The target is a peptidase propeptide domain-containing protein from Methylophaga.

Target sequence: MKTVNKITLAGLISLGLFSVAHADDDHREMQQKIDQFDLISTEEAVKIAQDNKAGVVDDIDLEGNGQGYQYEIEIADSQGAEWDIYIDAKSGEIIKVKQDY

Starting nanobody, numbered sequentially along the chain: QVQLVESGGGSVQAGGSLRLSCVASGDDFEIYNAGWFRQAPGKEREGVAALITMLDSTYYADSVKGRFTVSLDNAKNTVYLQMNSLKPEDTALYYCAARIRLLSGGENGPKYKYWGQGTQVTVSA

Co-folded model of the target and the binder:
């Protein structure tokens, strides 16, 4: 098993196996932060974002900012624009709305 | 580099079904999000469906809810769009898009958005 560093480059990561494990870890880590810091849920954040900009949610991140946490939600609307909506994860208040394109 | 290639487009009668495929290939990578967009002649491109892998959640445009299903087969690095009960209004060029992190960039490397070339779907009355 002393070829482990080569395995991480080529063998075992291929075809999405590593990706599945990583996605489960990210989901668990996000939920742990939500529970530990009493943050609003991803569902509530999505609702807040979609009430501001109707469209298809195609990205969501929970980011620390030194003072707390914020959600960053990207919505693709029906008019060709894509919006980034930043939401305070504790209060649910919209911090800013930015058009990406 | 990663490439996205769509297939499965074509012509179908109203009420019919099609399944679009989008194969991602390239260096070692991880798909974070995947989705489908469409552009009909004379219209702006619109979002159709998206899958956020971290949340195991899917999102759909109102015009396609209940008829279209997006999914991801991680073993094949393939994103699907199952389109049922097709209508003439669904006629468009359909594009796959995905947010992908190259594993050479490390566990916290940047995610980039990649686009396919599009595949035509034509629904006749």
């Amino acid at each position: 098993m002393k070829t482990v560093n080569k395995i991480t480059l080529a063998g075992l990561i291929s075809l999405g196996l590593f990706s599945v494990a990583h996605a489960d870890d990210d989901h668990r880590e996000m939920q742990q932060k939500i529970d530990q810091f009493d943050l609003i849920s991803t569902e509530e954040a999505v609702k807040i974002a979609q009430d501001n900009k109707a469209g298809v949610v195609d990205d969501i991140d929970l980011e620390g900012n030194g003072q707390g946490y914020q959600y960053e939600i990207e919505i693709a609307d029906s008019q060709g624009a894509e919006w980034d909506i930043y939401i305070d994860a504790k209060s649910g208040e919209i911090i800013k709305v930015k058009q990406d394109y | 580099q990663v490439q996205l290639v769509e297939s499965g487009g074509g012509s179908v009668q109203a009420g019919g079904s099609l399944r679009l495929s989008c194969v991602a290939s390239g260096d070692d990578f991880e798909i974070y999000n995947a989705g489908w967009f469409r552009q009909a002649p004379g219209k702006e491109r619109e979002g159709v469906a998206a899958l956020i892998t971290m949340l195991d959640s899917t999102y759909y445009a109102d015009s396609v809810k209940g008829r279209f299903t997006v999914s991801l087969d991680n073993a094949k690095n393939t994103v699907y769009l199952q389109m049922n009960s097709l209508k003439p209004e669904d006629t468009a060029l359909y594009y796959c898009a995905a947010r992908i992190r190259l594993l050479s960039g490390g566990e916290n490397g940047p995610k980039y958005k990649y686009w396919g070339q599009g595949t035509q779907v034509t629904v006749s009355a």

Every structure and binding outcome described here is a computed prediction, not a measurement.

Where the binder's Ala50 is changed to Leu in the first trial, predicted affinity falls sharply. Ala50, in CDR2, rests against Asp58 on a target strand, while the variant has no reliable binding pose. There is probably too little room for leucine. The starting design remains the current lead.

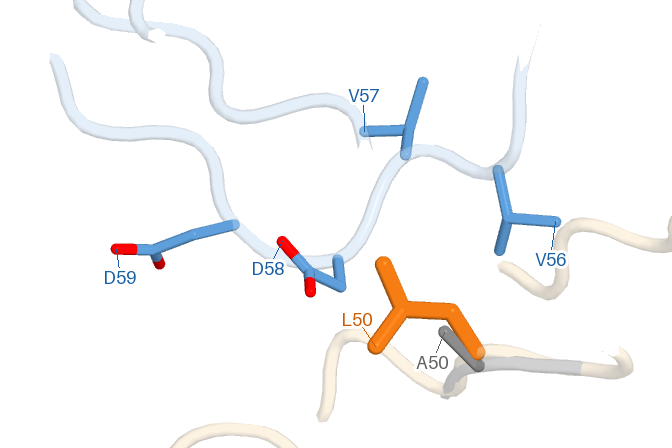
Ala50 to Leu is overlaid on the earlier pose near target Val57 and Asp58, with the old side chain gray, the new one orange and target residues blue. Only one of the repeated predictions is pictured each time, with dashes for its possible hydrogen bonds; the text counts only contacts that most of the models share.

Binding by the variant with Tyr59 to Glu and Lys113 to Tyr is predicted to trail the current lead's badly. Tyr59 in CDR2 covers target Val46 and Val57, and Lys113 in CDR3 forms salt bridges with target Asp58 and Glu82. The variant finds no settled pose. Putting acid against the valines or removing a positive charge could each be responsible.

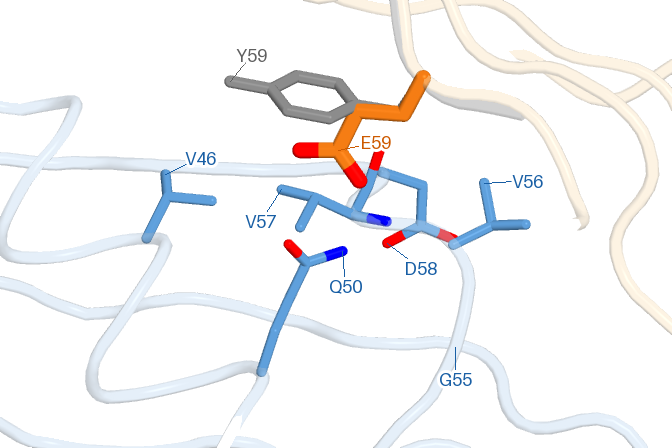
Tyr59 to Glu is overlaid on the earlier pose near target Val46 and Val57.

Flag on Ala50 to Arg with Met54 to Asn: a large predicted affinity loss. Met54 in CDR2 lies against target Asp26, His27 and Met30, and its backbone hydrogen-bonds to His27. The variant cannot be placed with confidence. Arginine might complement target Asp58, but like leucine it may be too big for position 50, and Asn54 also gives up nonpolar surface.

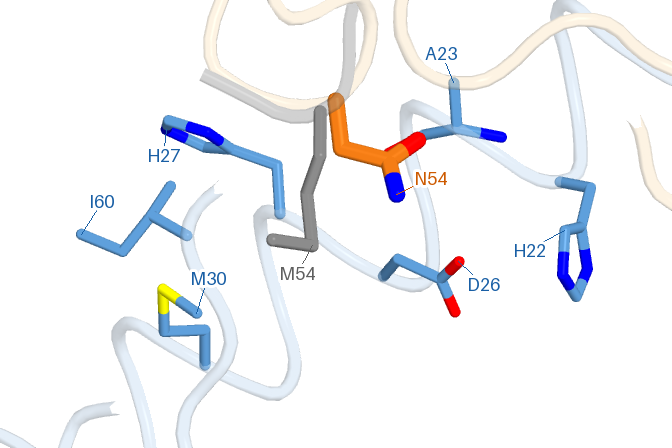
Met54 to Asn is overlaid on the earlier pose near target Asp26, His27 and Met30.

Where Asn33 becomes Lys, modelled affinity drops steeply. This CDR1 asparagine hydrogen-bonds to target Asp59 and the backbone of Asp58, and no dependable pose emerges with lysine. Even beside acids, a short, well-placed polar group seems to matter more here than positive charge.

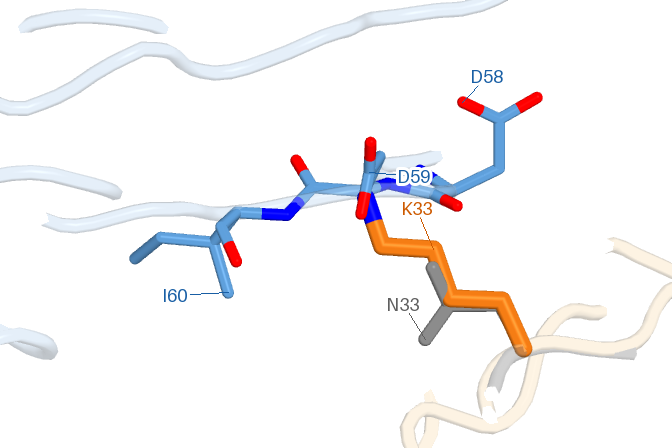
Asn33 to Lys is overlaid on the earlier pose near target Asp58 and Asp59.

The Asp28 to Pro variant is expected to bind far less well than the current lead. Its pose is uncertain, yet Asp28 has no lasting target contact to lose. Proline may distort CDR1, though the contacts cannot say.

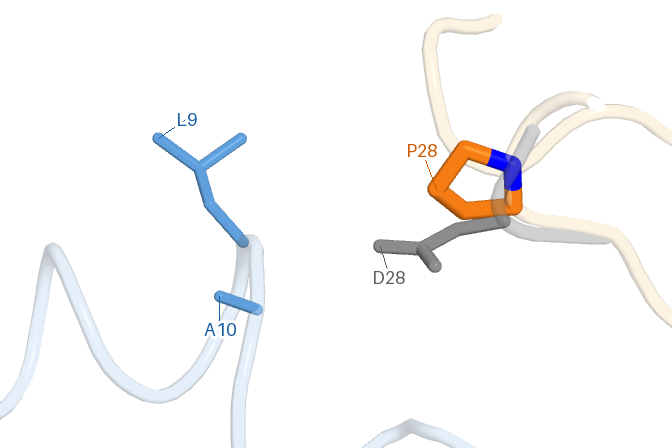
Asp28 to Pro is overlaid on the earlier pose near target Leu9 and Ala10.

Flag on Met54 to His with Leu55 to Ser: a major loss of predicted affinity. Leu55 sits against target Thr42 and Ile60, next to the helix that Met54 touches. No convincing pose remains, plausibly because two hydrophobic CDR2 side chains turn polar together.

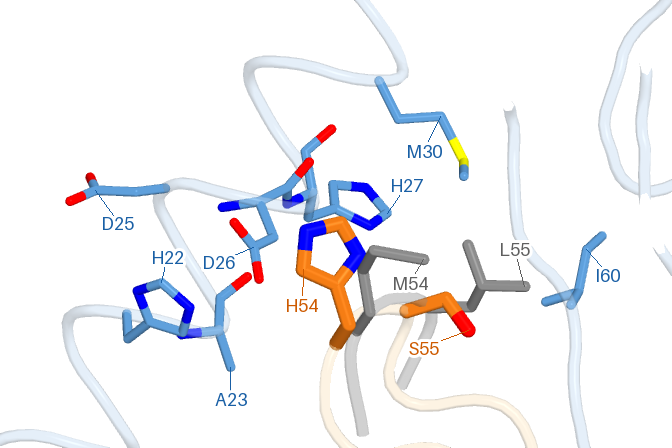
Met54 to His and Leu55 to Ser are overlaid on the earlier pose near target His27, Met30 and Ile60.

Where Arg99 becomes Asn and Arg101 becomes Lys, both in CDR3, computed affinity plunges. Arg99 forms salt bridges with target Asp59 and Glu74, whereas Arg101 has no regular partner. The variant lacks a reliable pose. Neutralizing position 99 is the likelier cause, although the trial does not isolate it.

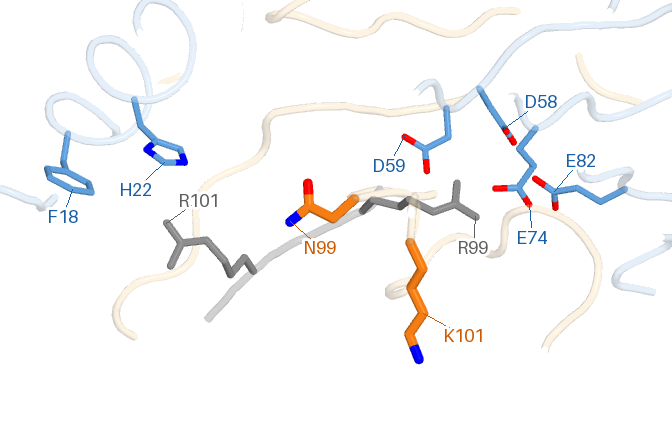
Arg99 to Asn and Arg101 to Lys are overlaid on the earlier pose near target Asp59 and Glu74.

Binding with Glu30 to Ala, Tyr32 to Trp and Ile52 to Phe is predicted to fall far behind the current lead's. In CDR1, Glu30 touches target Ser19 and His22, and Tyr32 grazes target Asp26. Ile52 in CDR2 lies along target Asp58 to Ile60. The variant has no clear pose, perhaps because bigger rings crowd the interface while alanine gives up contact.

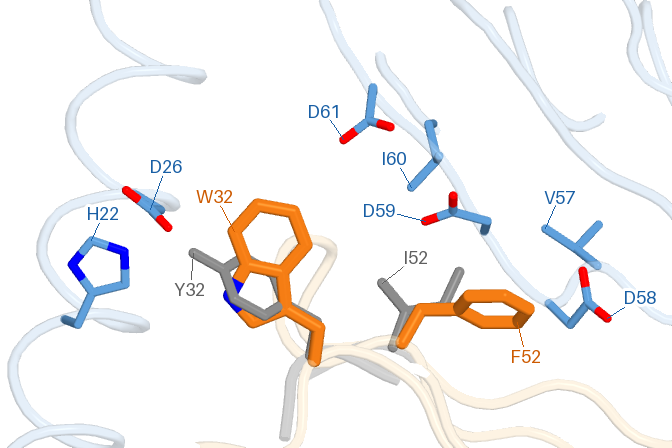
Ile52 to Phe and Tyr32 to Trp are overlaid on the earlier pose near target Asp26, Asp58 and Ile60.

Flag on Tyr32 to Lys with Thr53 to Leu: a large predicted affinity gain. Lys32 turns a glancing contact with target Asp26 into a salt bridge, while Leu53, like the threonine, only brushes target Ala23. The pose shifts, adding a hydrogen bond from Arg99 to the target's Asp58 backbone and a salt bridge from Lys111 to target Asp59. The new charge pairing is a plausible cause, though neither change is tested alone. Both enter the current lead.

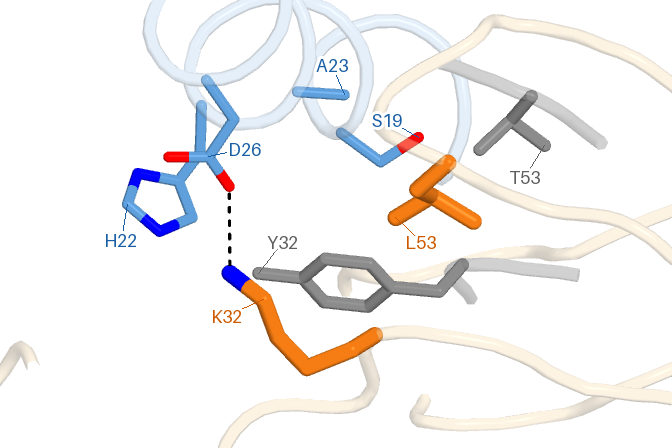
Tyr32 to Lys and Thr53 to Leu are shown with target Ala23 and Asp26.

Where Glu30 becomes Leu, Asn33 becomes Tyr and Leu53 becomes Phe, predicted affinity declines heavily. Leu30 loosens the contact with target His22, Tyr33 leans on target Asp58 without the asparagine's hydrogen bonds, and Phe53 merely grazes target Ser19. The binder shifts and gains a few contacts, but framework Phe37, Arg45 and Glu46 let go of target Ala76, Gly80 and Ser78. The lost hydrogen bonds and framework support probably outweigh the additions.

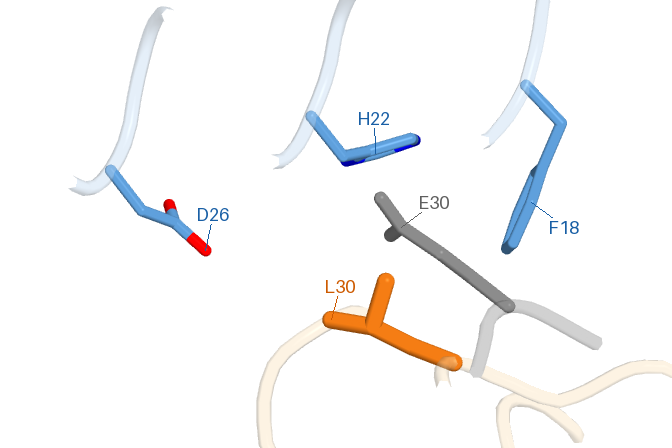
Glu30 to Leu is shown with target His22 and Asp26.

The variant with Asn33 to Lys, Tyr59 to Ser and Glu107 to Leu is modelled to bind much more weakly than the current lead. It yields no trustworthy pose. Lys33 has already proved costly alone, and serine cannot cover the target's valines as Tyr59 does. Glu107 in CDR3 only skims target His22, so its part is unclear.

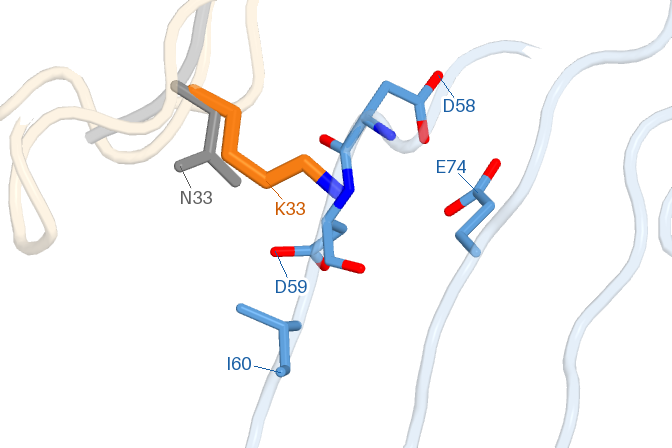
Asn33 to Lys is overlaid on the earlier pose near target Asp58 and Asp59.

Flag on Leu55 to Asp with Tyr59 to Phe: a steep predicted affinity loss. No stable placement is found. Aspartate would bring charge against target Thr42 and Ile60, which looks more disruptive than removing the Tyr59 hydroxyl, but the effects cannot be separated.

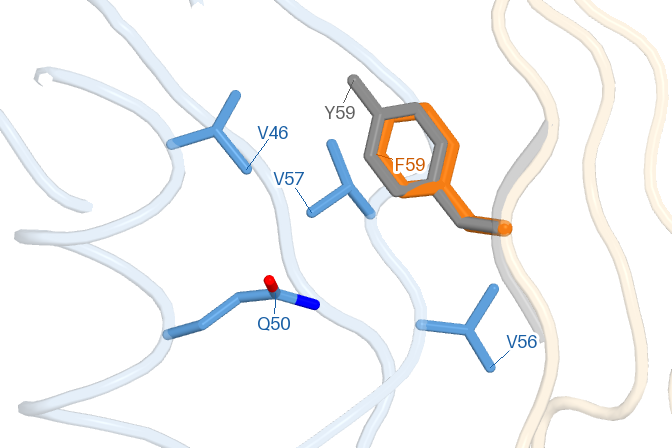
Tyr59 to Phe is overlaid on the earlier pose near target Val46 and Val57.

Where Lys111 becomes Glu, expected affinity falls a long way. This CDR3 lysine pairs with target Asp59 and Asp61, and the variant has no credible pose. Reversing the charge most likely turns attraction into repulsion.

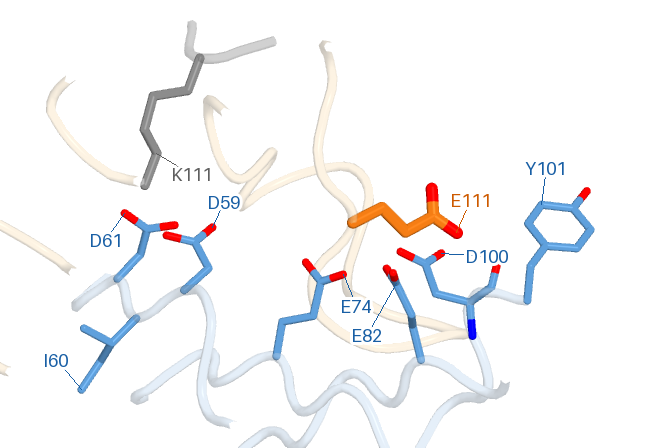
Lys111 to Glu is overlaid on the earlier pose near target Asp59 and Asp61.

Binding by the Met54 to Val variant is predicted to surpass the current lead's. Valine keeps the contacts with target Asp26 and Met30 and the backbone hydrogen bond to target His27, while Ile52 loses touch with target Asp59 and Ile60. These contacts do not explain the gain, though a compact nonpolar side chain may fit more easily. Val54 joins the current lead.

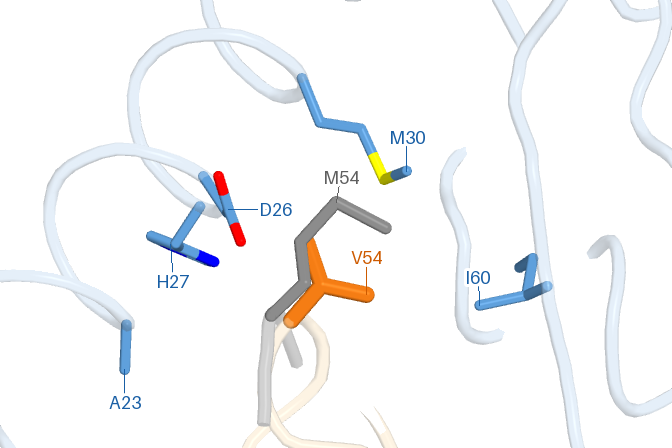
Met54 to Val is shown with target Asp26, His27 and Met30.

Flag on Glu30 to Arg with Val54 to Ile: a large drop in computed affinity. Ile54 keeps valine's contacts. Arg30 still touches target His22 and removes an acid from beside target Asp26, but lacks the hydrogen bond Glu30 makes to His22 in the current lead. Arg99 also loses a salt bridge to target Asp58. These losses may outweigh the relief from repulsion.

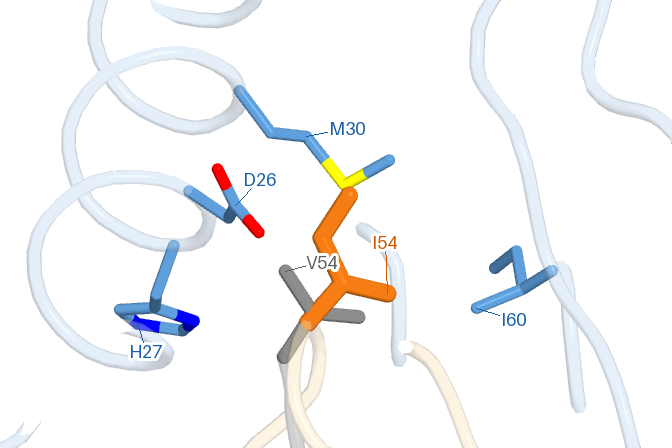
Val54 to Ile is shown with target Asp26, His27 and Met30.

Where Glu30 becomes Tyr, Tyr59 becomes Trp and Arg101 becomes Lys, predicted affinity sinks markedly. The pose is unresolved. Larger rings may fit poorly against target His22 and the Val46 and Val57 patch, while Arg101 has only a faint contact with target Asp26 to lose. No single change can be blamed.

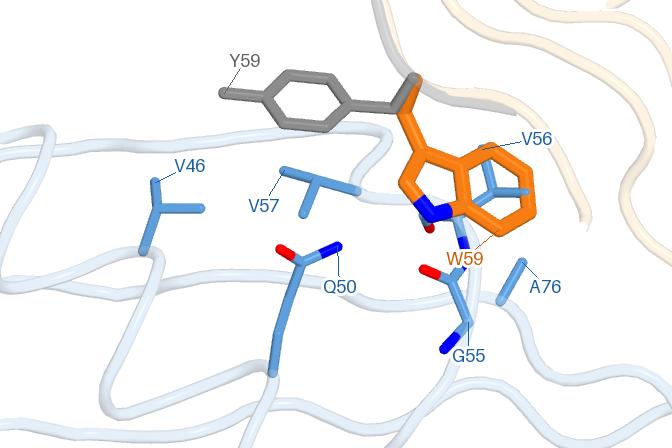
Tyr59 to Trp is overlaid on the earlier pose near target Val46 and Val57.

Predicted binding by the Ala34 to Gly variant resembles the current lead's. Neither residue at this CDR1 position engages the target consistently. The pose shifts and framework Arg45 gains a hydrogen bond to target Tyr101, without evident benefit, so Ala34 stays.

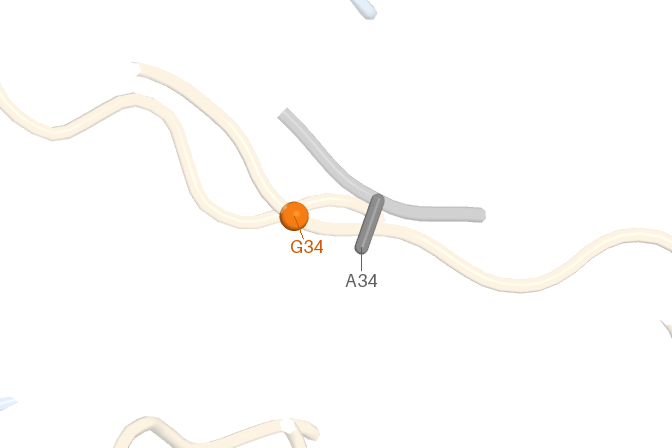
Ala34 to Gly is shown, with no target residue near enough to draw.

Flag on Ser57 to Arg, Thr58 to Ala and Tyr112 to Lys: a predicted affinity gain. None of the old residues has a steady target contact, nor do Ala58 and Lys112. Arg57, however, reaches from CDR2 to hydrogen-bond with target Thr42 and lie against Glu43, and Ile52 picks up target Val57. That reach and the extra positive charge may both help on this acidic target. All three changes pass into the current lead.

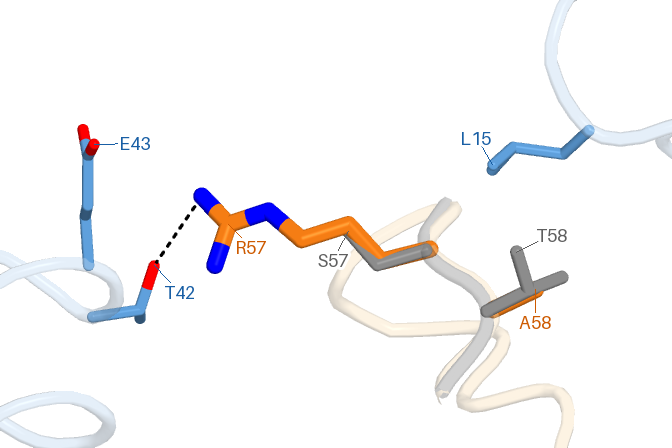
Ser57 to Arg and Thr58 to Ala are shown with target Thr42 and Glu43.

Where Glu30 becomes Pro, Asn33 becomes Asp and Leu55 becomes Phe, modelled affinity falls sharply. Pro30 loses target His22, and Asp33 trades a hydrogen bond to target Asp59 for a like-charge encounter. Phe55 keeps target Thr42 and Ile60 and adds Met30, but this and small packing adjustments at Ala50 and Ile52 apparently cannot compensate.

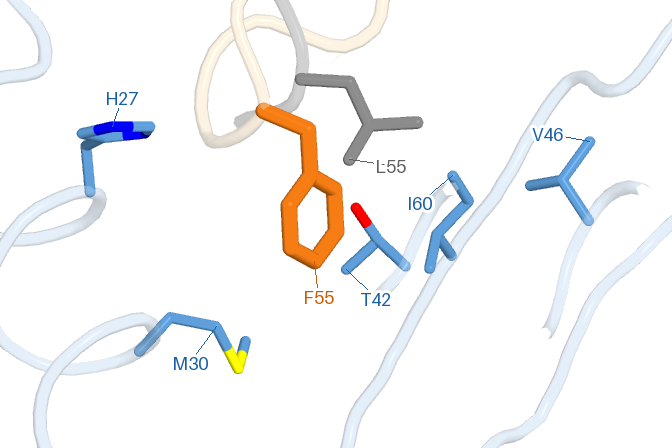
Leu55 to Phe is shown with target Met30, Thr42 and Ile60.

The best design overall carries Tyr32 to Lys, Thr53 to Leu, Met54 to Val, Ser57 to Arg, Thr58 to Ala and Tyr112 to Lys. It is predicted to bind far better than the start, with a confidently modelled interface.

Final sequence: QVQLVESGGGSVQAGGSLRLSCVASGDDFEIKNAGWFRQAPGKEREGVAALILVLDRAYYADSVKGRFTVSLDNAKNTVYLQMNSLKPEDTALYYCAARIRLLSGGENGPKKKYWGQGTQVTVSA

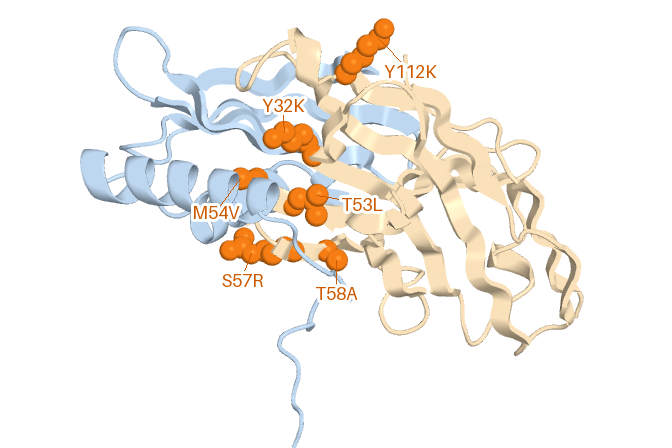
The final complex is shown with the target pale blue, the binder pale orange and the changed side chains as orange spheres.

The predictions favor positive charge aimed at the target's acids: Arg99, Lys111 and Lys113 against Asp58, Asp59, Asp61, Glu74 and Glu82, and Lys32 against Asp26. They also favor a short, neutral hydrogen-bonding residue at binder position 33, a small one at 50 and compact hydrophobic ones at 52, 54 and 55. Binder Tyr59 covers target Val46 and Val57, Arg57 reaches target Thr42 and Glu43, and framework Phe37, Glu44 and Glu46 support the target's Ala76 to Gly80 stretch. Binder Glu30 is worth keeping against target His22 despite the nearby Asp26, though it is never changed alone.

The predictions disfavor bulk at binder position 50, lysine at 33, proline at 28 and acid at 111. Less certainly, because the changes come in combinations, they argue against polar replacements at 54 and 55, acid at 33 and any replacement of Tyr59.